# Fitting a nanobody to a charged helical face of a YdhG-like protein

This site on a YdhG-like domain-containing protein from Bacteroidota poses a problem of mixed chemistry. A proline and several aliphatic side chains lie among lysines and acidic residues, so a binder must cover nonpolar surface while leaving the neighbouring charges paired or in water. All structures and outcomes here are computed rather than measured, with each change judged from a prediction of the complex.

Target sequence: MKSTDVFELVIQDFSEEIKNIAREIRNLVYKVFPEAVEVVWITQKNIGFGTGSKKKTEHFCWLMPATNHVTFGFNYGAELPDPKNLLEGTGKLFRHCKIKSIAALDNPDLIKLLKYATTYRVPTNK

Starting nanobody: EVQLVESGGGLVQAGGSLRLSCVASGITISTYGMAWYRQPPGNERDWVATIIEDRTGYADSVKGRFTVSRDNAKNTLYLQMNSLEPEDTATYYCWDLDTDIWGQGTLVTVSS

A model of the two together, with the target as the first chain:
Amino acid sequence: MKSTDVFELVIQDFSEEIKNIAREIRNLVYKVFPEAVEVVWITQKNIGFGTGSKKKTEHFCWLMPATNHVTFGFNYGAELPDPKNLLEGTGKLFRHCKIKSIAALDNPDLIKLLKYATTYRVPTNK
Amino acid sequence: EVQLVESGGGLVQAGGSLRLSCVASGITISTYGMAWYRQPPGNERDWVATIIEDRTGYADSVKGRFTVSRDNAKNTLYLQMNSLEPEDTATYYCWDLDTDIWGQGTLVTVSS
Repeated sequence: MKSTDVFELVIQDFSEEIKNIAREIRNLVYKVFPEAVEVVWITQKNIGFGTGSKKKTEHFCWLMPATNHVTFGFNYGAELPDPKNLLEGTGKLFRHCKIKSIAALDNPDLIKLLKYATTYRVPTNK
Repeated sequence: EVQLVESGGGLVQAGGSLRLSCVASGITISTYGMAWYRQPPGNERDWVATIIEDRTGYADSVKGRFTVSRDNAKNTLYLQMNSLEPEDTATYYCWDLDTDIWGQGTLVTVSS
């Protein structure tokens, strides 16, 4: 294994269950948007994904592991179509859901939110 | 042209079974993910079952009663529905993750 995978460094101290959830969210992001640009904030234990590396203008989702779940967030979540009310939060734009098992990622309504997010208020990648 | 076509719907008594099919044309059935949704009369379209690679997932209301599967050789997604209840009455749609395409739906009516 190449020891320079910064994503793995962020999650290394979490339980195997949390590590696997985080890896599956990451896999889902790349499946939905293969050209995703990943930025890792090791100290904050936050991983962002975008059409480019600029958090302010180019990121559409992020994940953050916690003790009992992985937070899966959407930078413009307040404006995404969420008819099933999967997202929570009270911020101006940021919304999130707490992923407590890999099974939660089988809900295609969450996948649809992610697909929309990859083109909403972010530049198209070239 | 990419199309998904559902079939197998019909009228069935409560407690009965039906098997729905969704045949894809113009694409190879997705190796990543496909799903079944249903829309009860006068209601929103709701998730029923998902197959993603080798994993299957189910809405709580159908868990244990419905089984999703696919046959890549026949380019077909299936939904086996057992122990049907009147609340299962809906138009059933298939959806493909990769193409984001929906079928036209097949009506299932469960009589009490």

Numbering is sequential along each chain and follows no antibody scheme. In the starting model, binder A35, Y37, W47 and W95 surround target P108. Binder R55 pairs with target E24 and D106, CDR3 lies against target K31, I111, K112 and K115, and framework residues E44 to D46 engage target K84. Each mutant is made from the running best and compared with it.

## G57R

Arginine in place of the CDR2 glycine at 57 is predicted to impair binding severely. The glycine only grazes target D106, and the mutant cannot be placed reliably on the target. Arginine might seem a natural partner for that aspartate, but its bulk may not fit this close to the target surface.

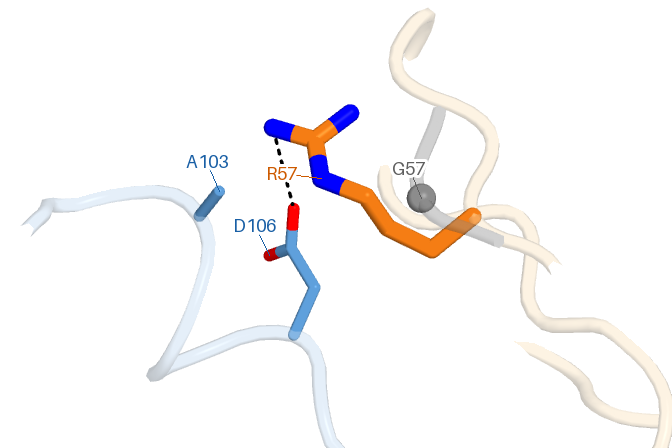
G57R beside target A103 and D106, with the old side chain gray, the new one orange and target residues blue. The close-ups each come from a single predicted structure, whose polar contacts are dashed; the text counts only contacts that most of the models share.

## R55N

The CDR2 mutant R55N ranks far lower than the starting design. Binder R55 forms salt bridges with target E24 and D106 and rests against I102, while the asparagine version has no dependable pose. A short, neutral amide probably offers neither the reach nor the charge that this acidic patch calls for.

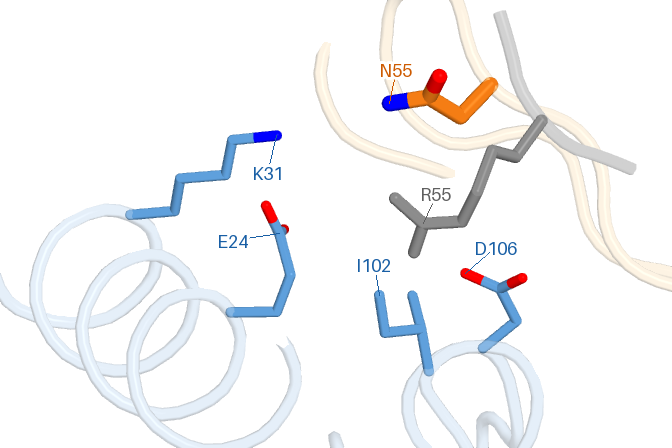
R55N with target E24, K31, I102 and D106.

## E53L

Changing E53 in CDR2 to leucine is predicted to boost binding greatly. The glutamate has no stable partner, whereas leucine lies against target K31, plausibly along the lysine's hydrocarbon stem. Binder T50 and I52 also gain contact with target P108 and I111, respectively, although binder L97 loses its backbone hydrogen bond to target K115. The benefit may come from better seating of CDR2 once an unpaired charge is gone. E53L is carried forward.

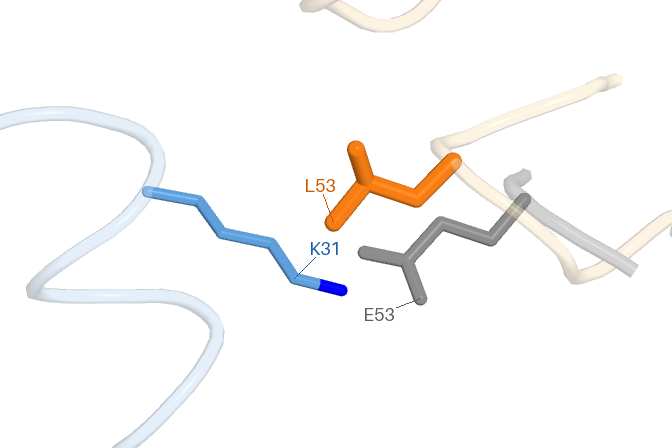
E53L next to target K31.

## I52A

Trimming the adjacent CDR2 residue with I52A is predicted to diminish binding sharply. In the running best, the isoleucine makes a nonpolar contact with target I111. With alanine, the complex has no well-defined arrangement, which suggests that a methyl group is too small to fill this space or support the loop.

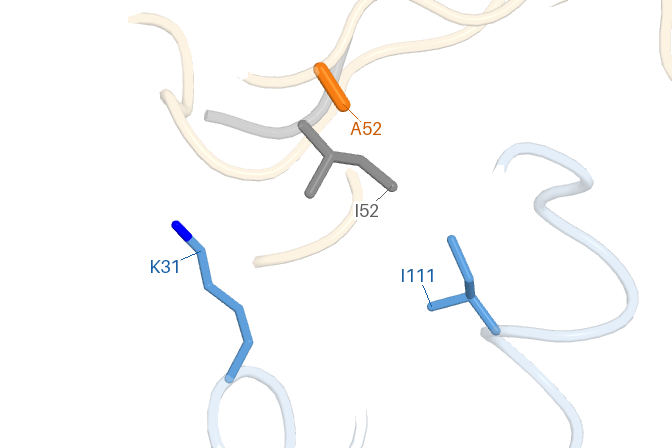
I52A near target K31 and I111.

## W95F

W95F, at the base of CDR3, ranks about level with the running best. Tryptophan touches target P108 and K112, and phenylalanine keeps only K112. Binder W102 loses its contact with that lysine, but binder Y37 gains a hydrogen bond to it and binder Y32 reaches target V32 and I111. The gains and losses appear to cancel, and W95 stays.

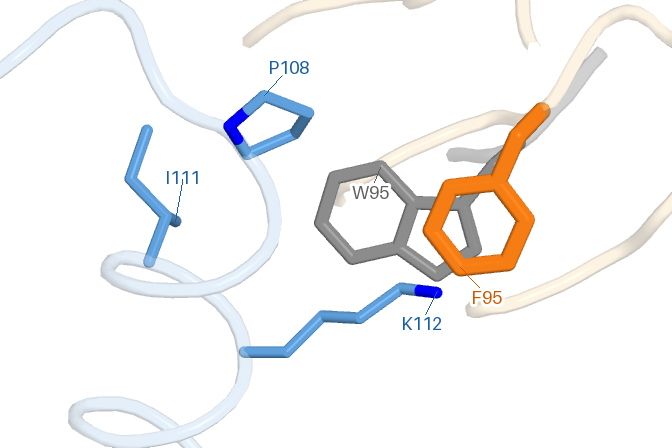
W95F among target P108, I111 and K112.

## L97N

With asparagine replacing L97 in CDR3, the mutant ranks far lower. Leucine sits against target I111, and with asparagine the prediction settles on no clear binding mode. The two side chains are similar in size, so the likely cost is putting a polar amide against hydrocarbon.

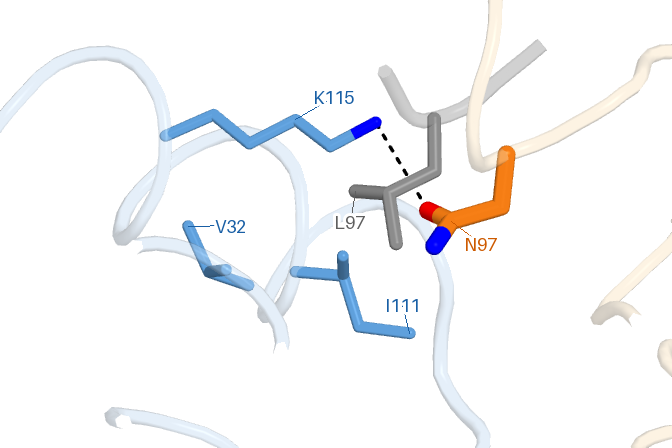
L97N with target V32, I111 and K115.

## G57N

Asparagine at CDR2 position 57 is predicted to improve binding. Where glycine hardly reaches target D106, asparagine hydrogen-bonds to it and touches target A103, so a compact amide seems to suit this polar edge. Binder I52 shifts from target I111 to D106, binder W47 loses hold of target N107, and binder L97 regains its backbone bond to target K115. G57N joins E53L in the running best.

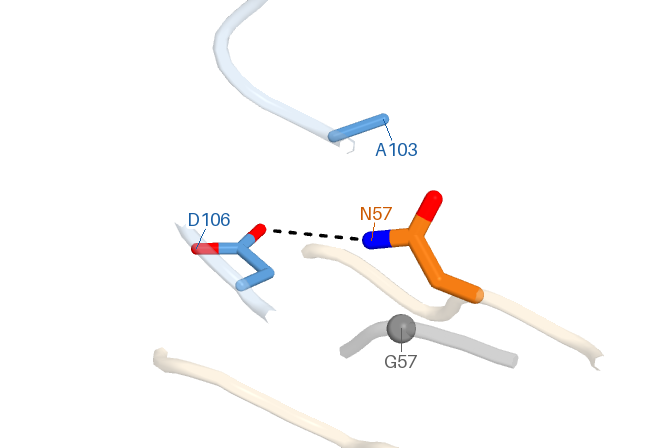
G57N beside target A103 and D106.

## R55G

Removing the side chain at CDR2 position 55 with R55G is predicted to impair binding heavily. The arginine's salt bridges to target E24 and D106 and its contact with I102 have no substitute, and no trustworthy pose emerges. Binder N57 apparently cannot secure this region without it.

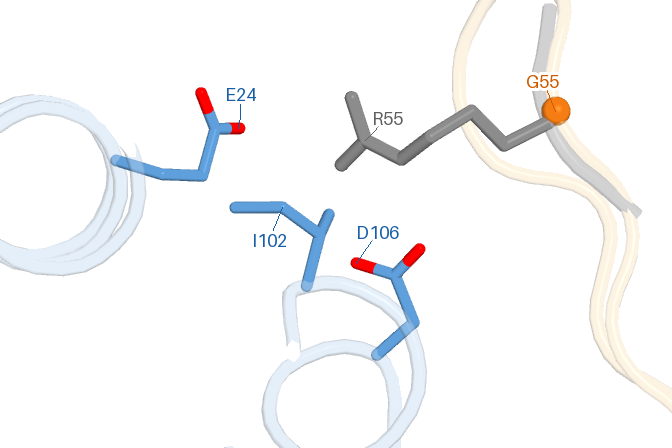
R55G laid onto the earlier design's pose, with target E24, I102 and D106.

## T50L

The CDR2 change T50L ranks higher. In the running best, threonine touches target P108, while the longer leucine spans both P108 and D106, probably covering the proline's surroundings more fully. Binder N57 adjusts too, exchanging its earlier hydrogen bond and A103 packing for hydrogen bonds to the backbone of target A103 and D106. The running best becomes T50L+E53L+G57N.

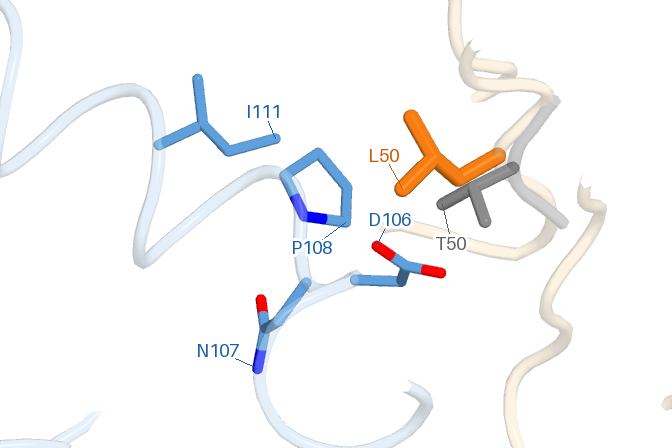
T50L among target D106, N107, P108 and I111.

## L97Y

Tyrosine at CDR3 position 97 is predicted to diminish binding greatly. It retains leucine's contact with target I111 and backbone bond to K115, and adds packing against V32 and K115, while binder D100 loses its packing on that lysine. These contacts do not readily explain so large a drop. One possibility is that the hydroxyl is partly buried without a partner.

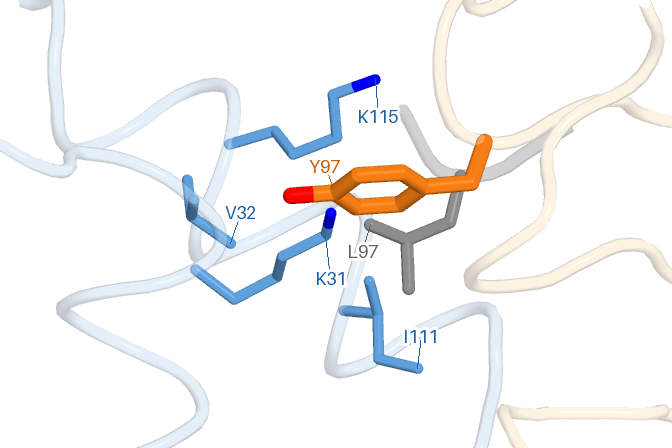
L97Y with target K31, V32, I111 and K115.

## L97D

L97D puts an acid at the same position and ranks lower. The backbone bond to target K115 survives, but the side chain no longer touches target I111, which binder W95 now contacts. The aspartate forms no salt bridge with the nearby target lysines, so it seems to give up nonpolar contact for little return.

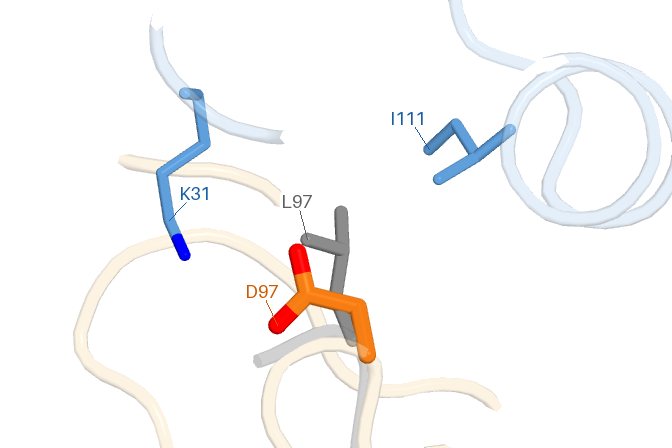
L97D near target K31 and I111.

## L97F

Phenylalanine at 97 leaves predicted binding essentially unchanged. The ring keeps the contact with target I111 and extends to L28, K31 and V32, with the backbone bond to K115 intact. This patch seems to accept a purely nonpolar ring, although touching more residues brings no clear advantage. Leucine is retained.

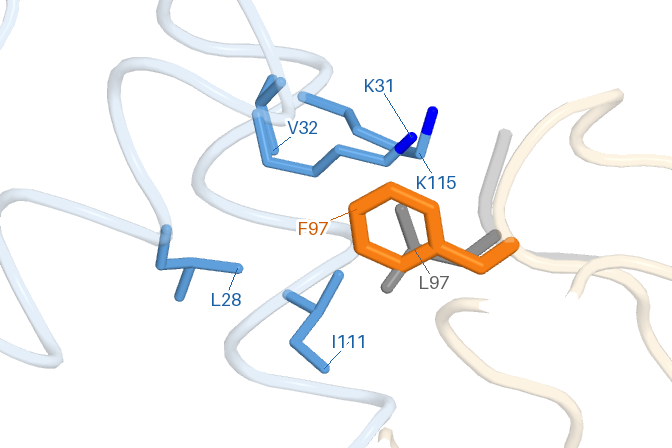
L97F among target L28, K31, V32, I111 and K115.

## N57S

Shortening N57 in CDR2 to serine is predicted to impair binding strongly. Asparagine lies against target D106 and hydrogen-bonds to the backbone of A103 and D106, whereas serine manages only a hydrogen bond to D106. Polarity alone seems insufficient, and the amide's reach to the target backbone is probably what matters.

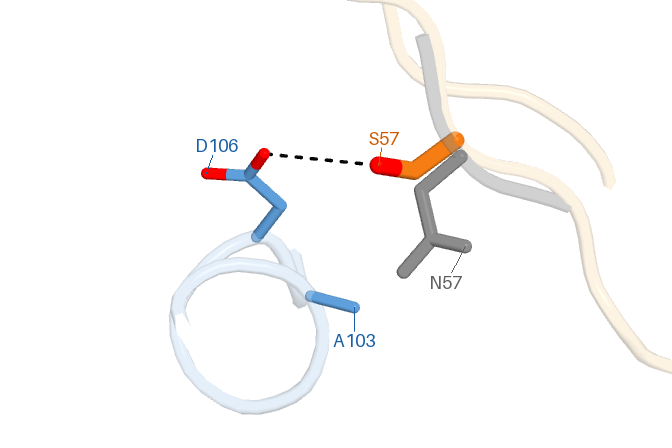
N57S beside target A103 and D106.

## I52A on T50L+E53L+G57N

In the remodelled CDR2, I52A ranks far lower than the running best. Isoleucine now rests on target D106, and alanine makes no lasting contact. Binder D98 also loses its salt bridge to target K31, although binder L53 picks up contact with that lysine. Alanine is costly whether the isoleucine faces target I111 or D106, which suggests that bulk here also helps shape the loop.

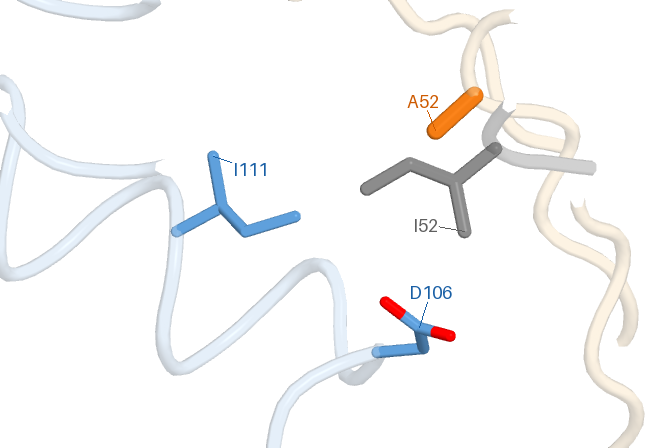
I52A near target D106 and I111.

## R55N on T50L+E53L+G57N

R55N in this background is predicted to diminish binding drastically. Arginine lies along target E24 and I102 and pairs with E24 and D106, while asparagine leaves the nanobody's placement uncertain. The changes elsewhere in CDR2 do not appear to relieve the need for a long, positive side chain.

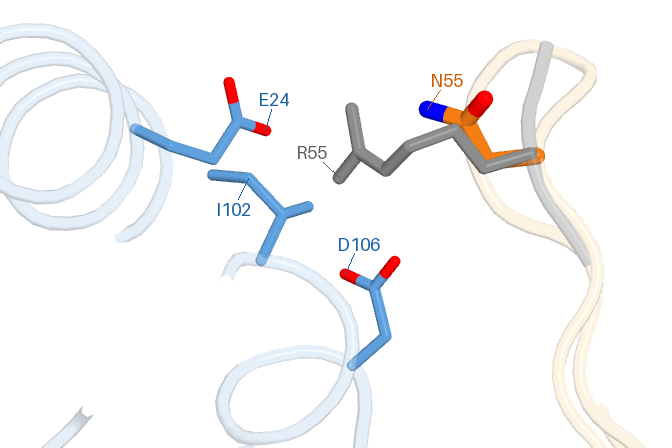
R55N superimposed on the earlier design's pose, with target E24, I102 and D106.

## L97W

Tryptophan at CDR3 position 97 is predicted to impair binding substantially. Like phenylalanine, it keeps leucine's contact with target I111 and backbone bond to K115 while spreading onto target L28, K31 and V32. Here, however, neighbouring binder D98 loses its salt bridge to target K31. The larger ring may crowd the lysine out of that pairing, which would help explain why the two aromatic residues fare so differently.

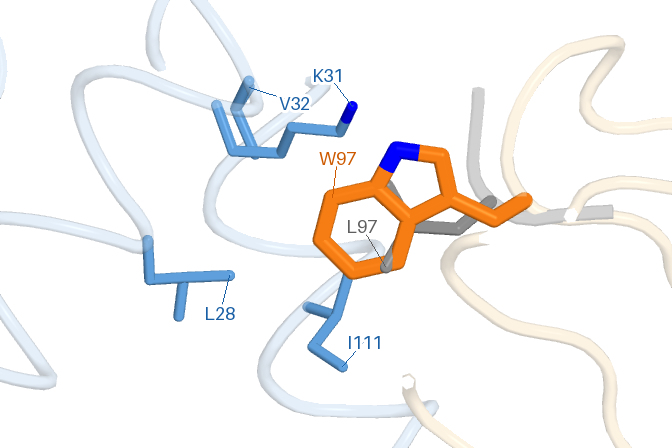
L97W among target L28, K31, V32 and I111.

## N57D

Swapping the amide at CDR2 position 57 for a carboxylate gives a mutant that ranks far lower. Asparagine can donate hydrogen bonds to the backbone of target A103 and D106, and the aspartate version yields no convincing complex. Despite its similar shape, aspartate lacks a side-chain donor and is probably repelled by target D106.

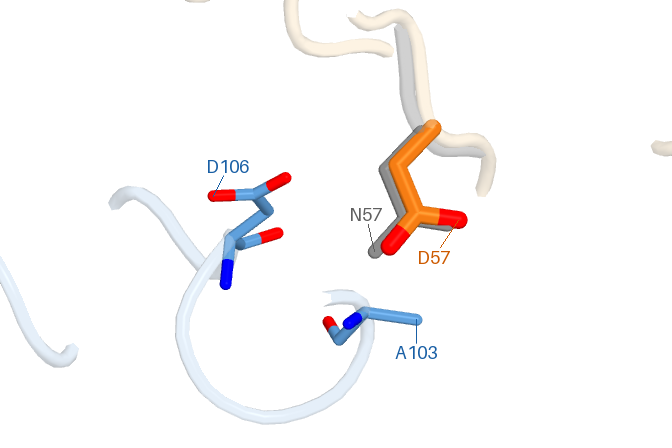
N57D overlaid on the earlier design's pose, with target A103 and D106.

## A35E

Glutamate in place of A35 in CDR1 is predicted to diminish binding severely. The alanine sits directly against target P108, and the mutant finds no reliable position on the target. With other binder side chains already gathered around the proline, there is probably neither room for a longer residue nor enough water to accommodate its charge.

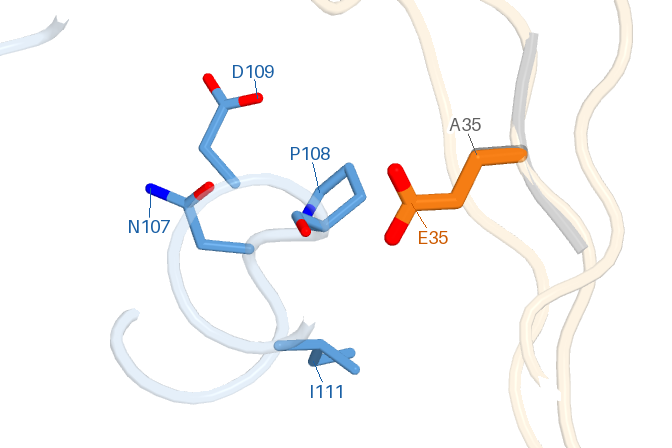
A35E near target N107, P108, D109 and I111.

## D98Y

The CDR3 mutant D98Y ranks lower than the running best. Aspartate forms a salt bridge with target K31, whereas tyrosine makes only a backbone hydrogen bond to target K115. Binder Y32 gains hydrogen bonds to the backbone of target K31 and V32, but binder I52 comes away from target D106. The new bonds apparently do not make up for the lost charge pair and packing, and D98 stays.

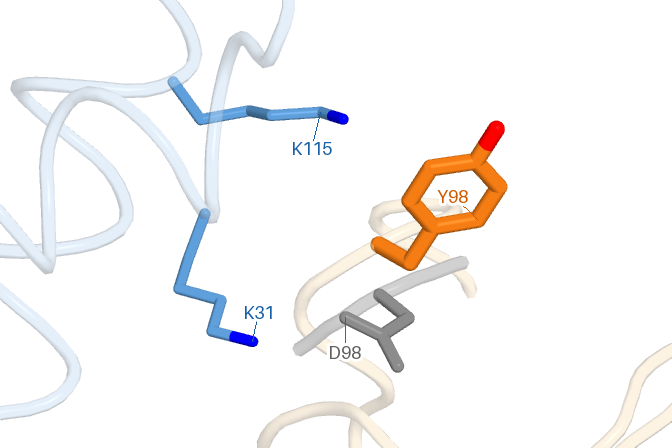
D98Y with target K31 and K115.

## The resulting design

The best design overall is T50L+E53L+G57N. It ranks far higher than the starting nanobody, and its interface is predicted with confidence. All three changes lie in CDR2.

Final nanobody: EVQLVESGGGLVQAGGSLRLSCVASGITISTYGMAWYRQPPGNERDWVALIILDRTNYADSVKGRFTVSRDNAKNTLYLQMNSLEPEDTATYYCWDLDTDIWGQGTLVTVSS

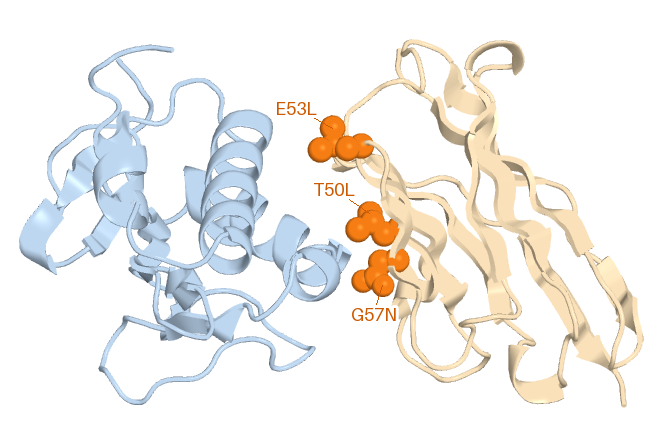
The whole final complex, with the target pale blue, the binder pale orange and the side chains of T50L+E53L+G57N as orange spheres.

## What this target wants from a binder

The predictions favor close nonpolar cover around target P108 and I111, bordered by specific polar partners. Binder A35, Y37, W47, L50 and W95 enclose the proline. Alanine is much preferred to glutamate at 35, leucine is preferred to threonine at 50, and either tryptophan or phenylalanine serves at 95. Binder position 97, facing target I111, does best with leucine or phenylalanine. Avoid asparagine and aspartate there, as well as the larger rings of tyrosine and tryptophan, which rank far lower despite touching more of the target.

At the acidic edge formed by target E24 and D106, the predictions consistently favor the long, positive side chain of binder R55. Position 57 wants a neutral amide able to reach the target backbone, with glycine, serine, aspartate and arginine all faring worse. Keep the bulk of isoleucine at 52, and prefer leucine to glutamate at 53. Binder L53 has no persistent target contact in the final model, so its benefit may be indirect.

Acidic binder residues appear to belong where they can pair with a target lysine, as D98 does with target K31. In the final model, binder D100 also pairs with target K112, and binder E44 and D46 with target K84, although no mutant tests those positions. The predictions argue against acids placed on the nonpolar centre or beside target D106.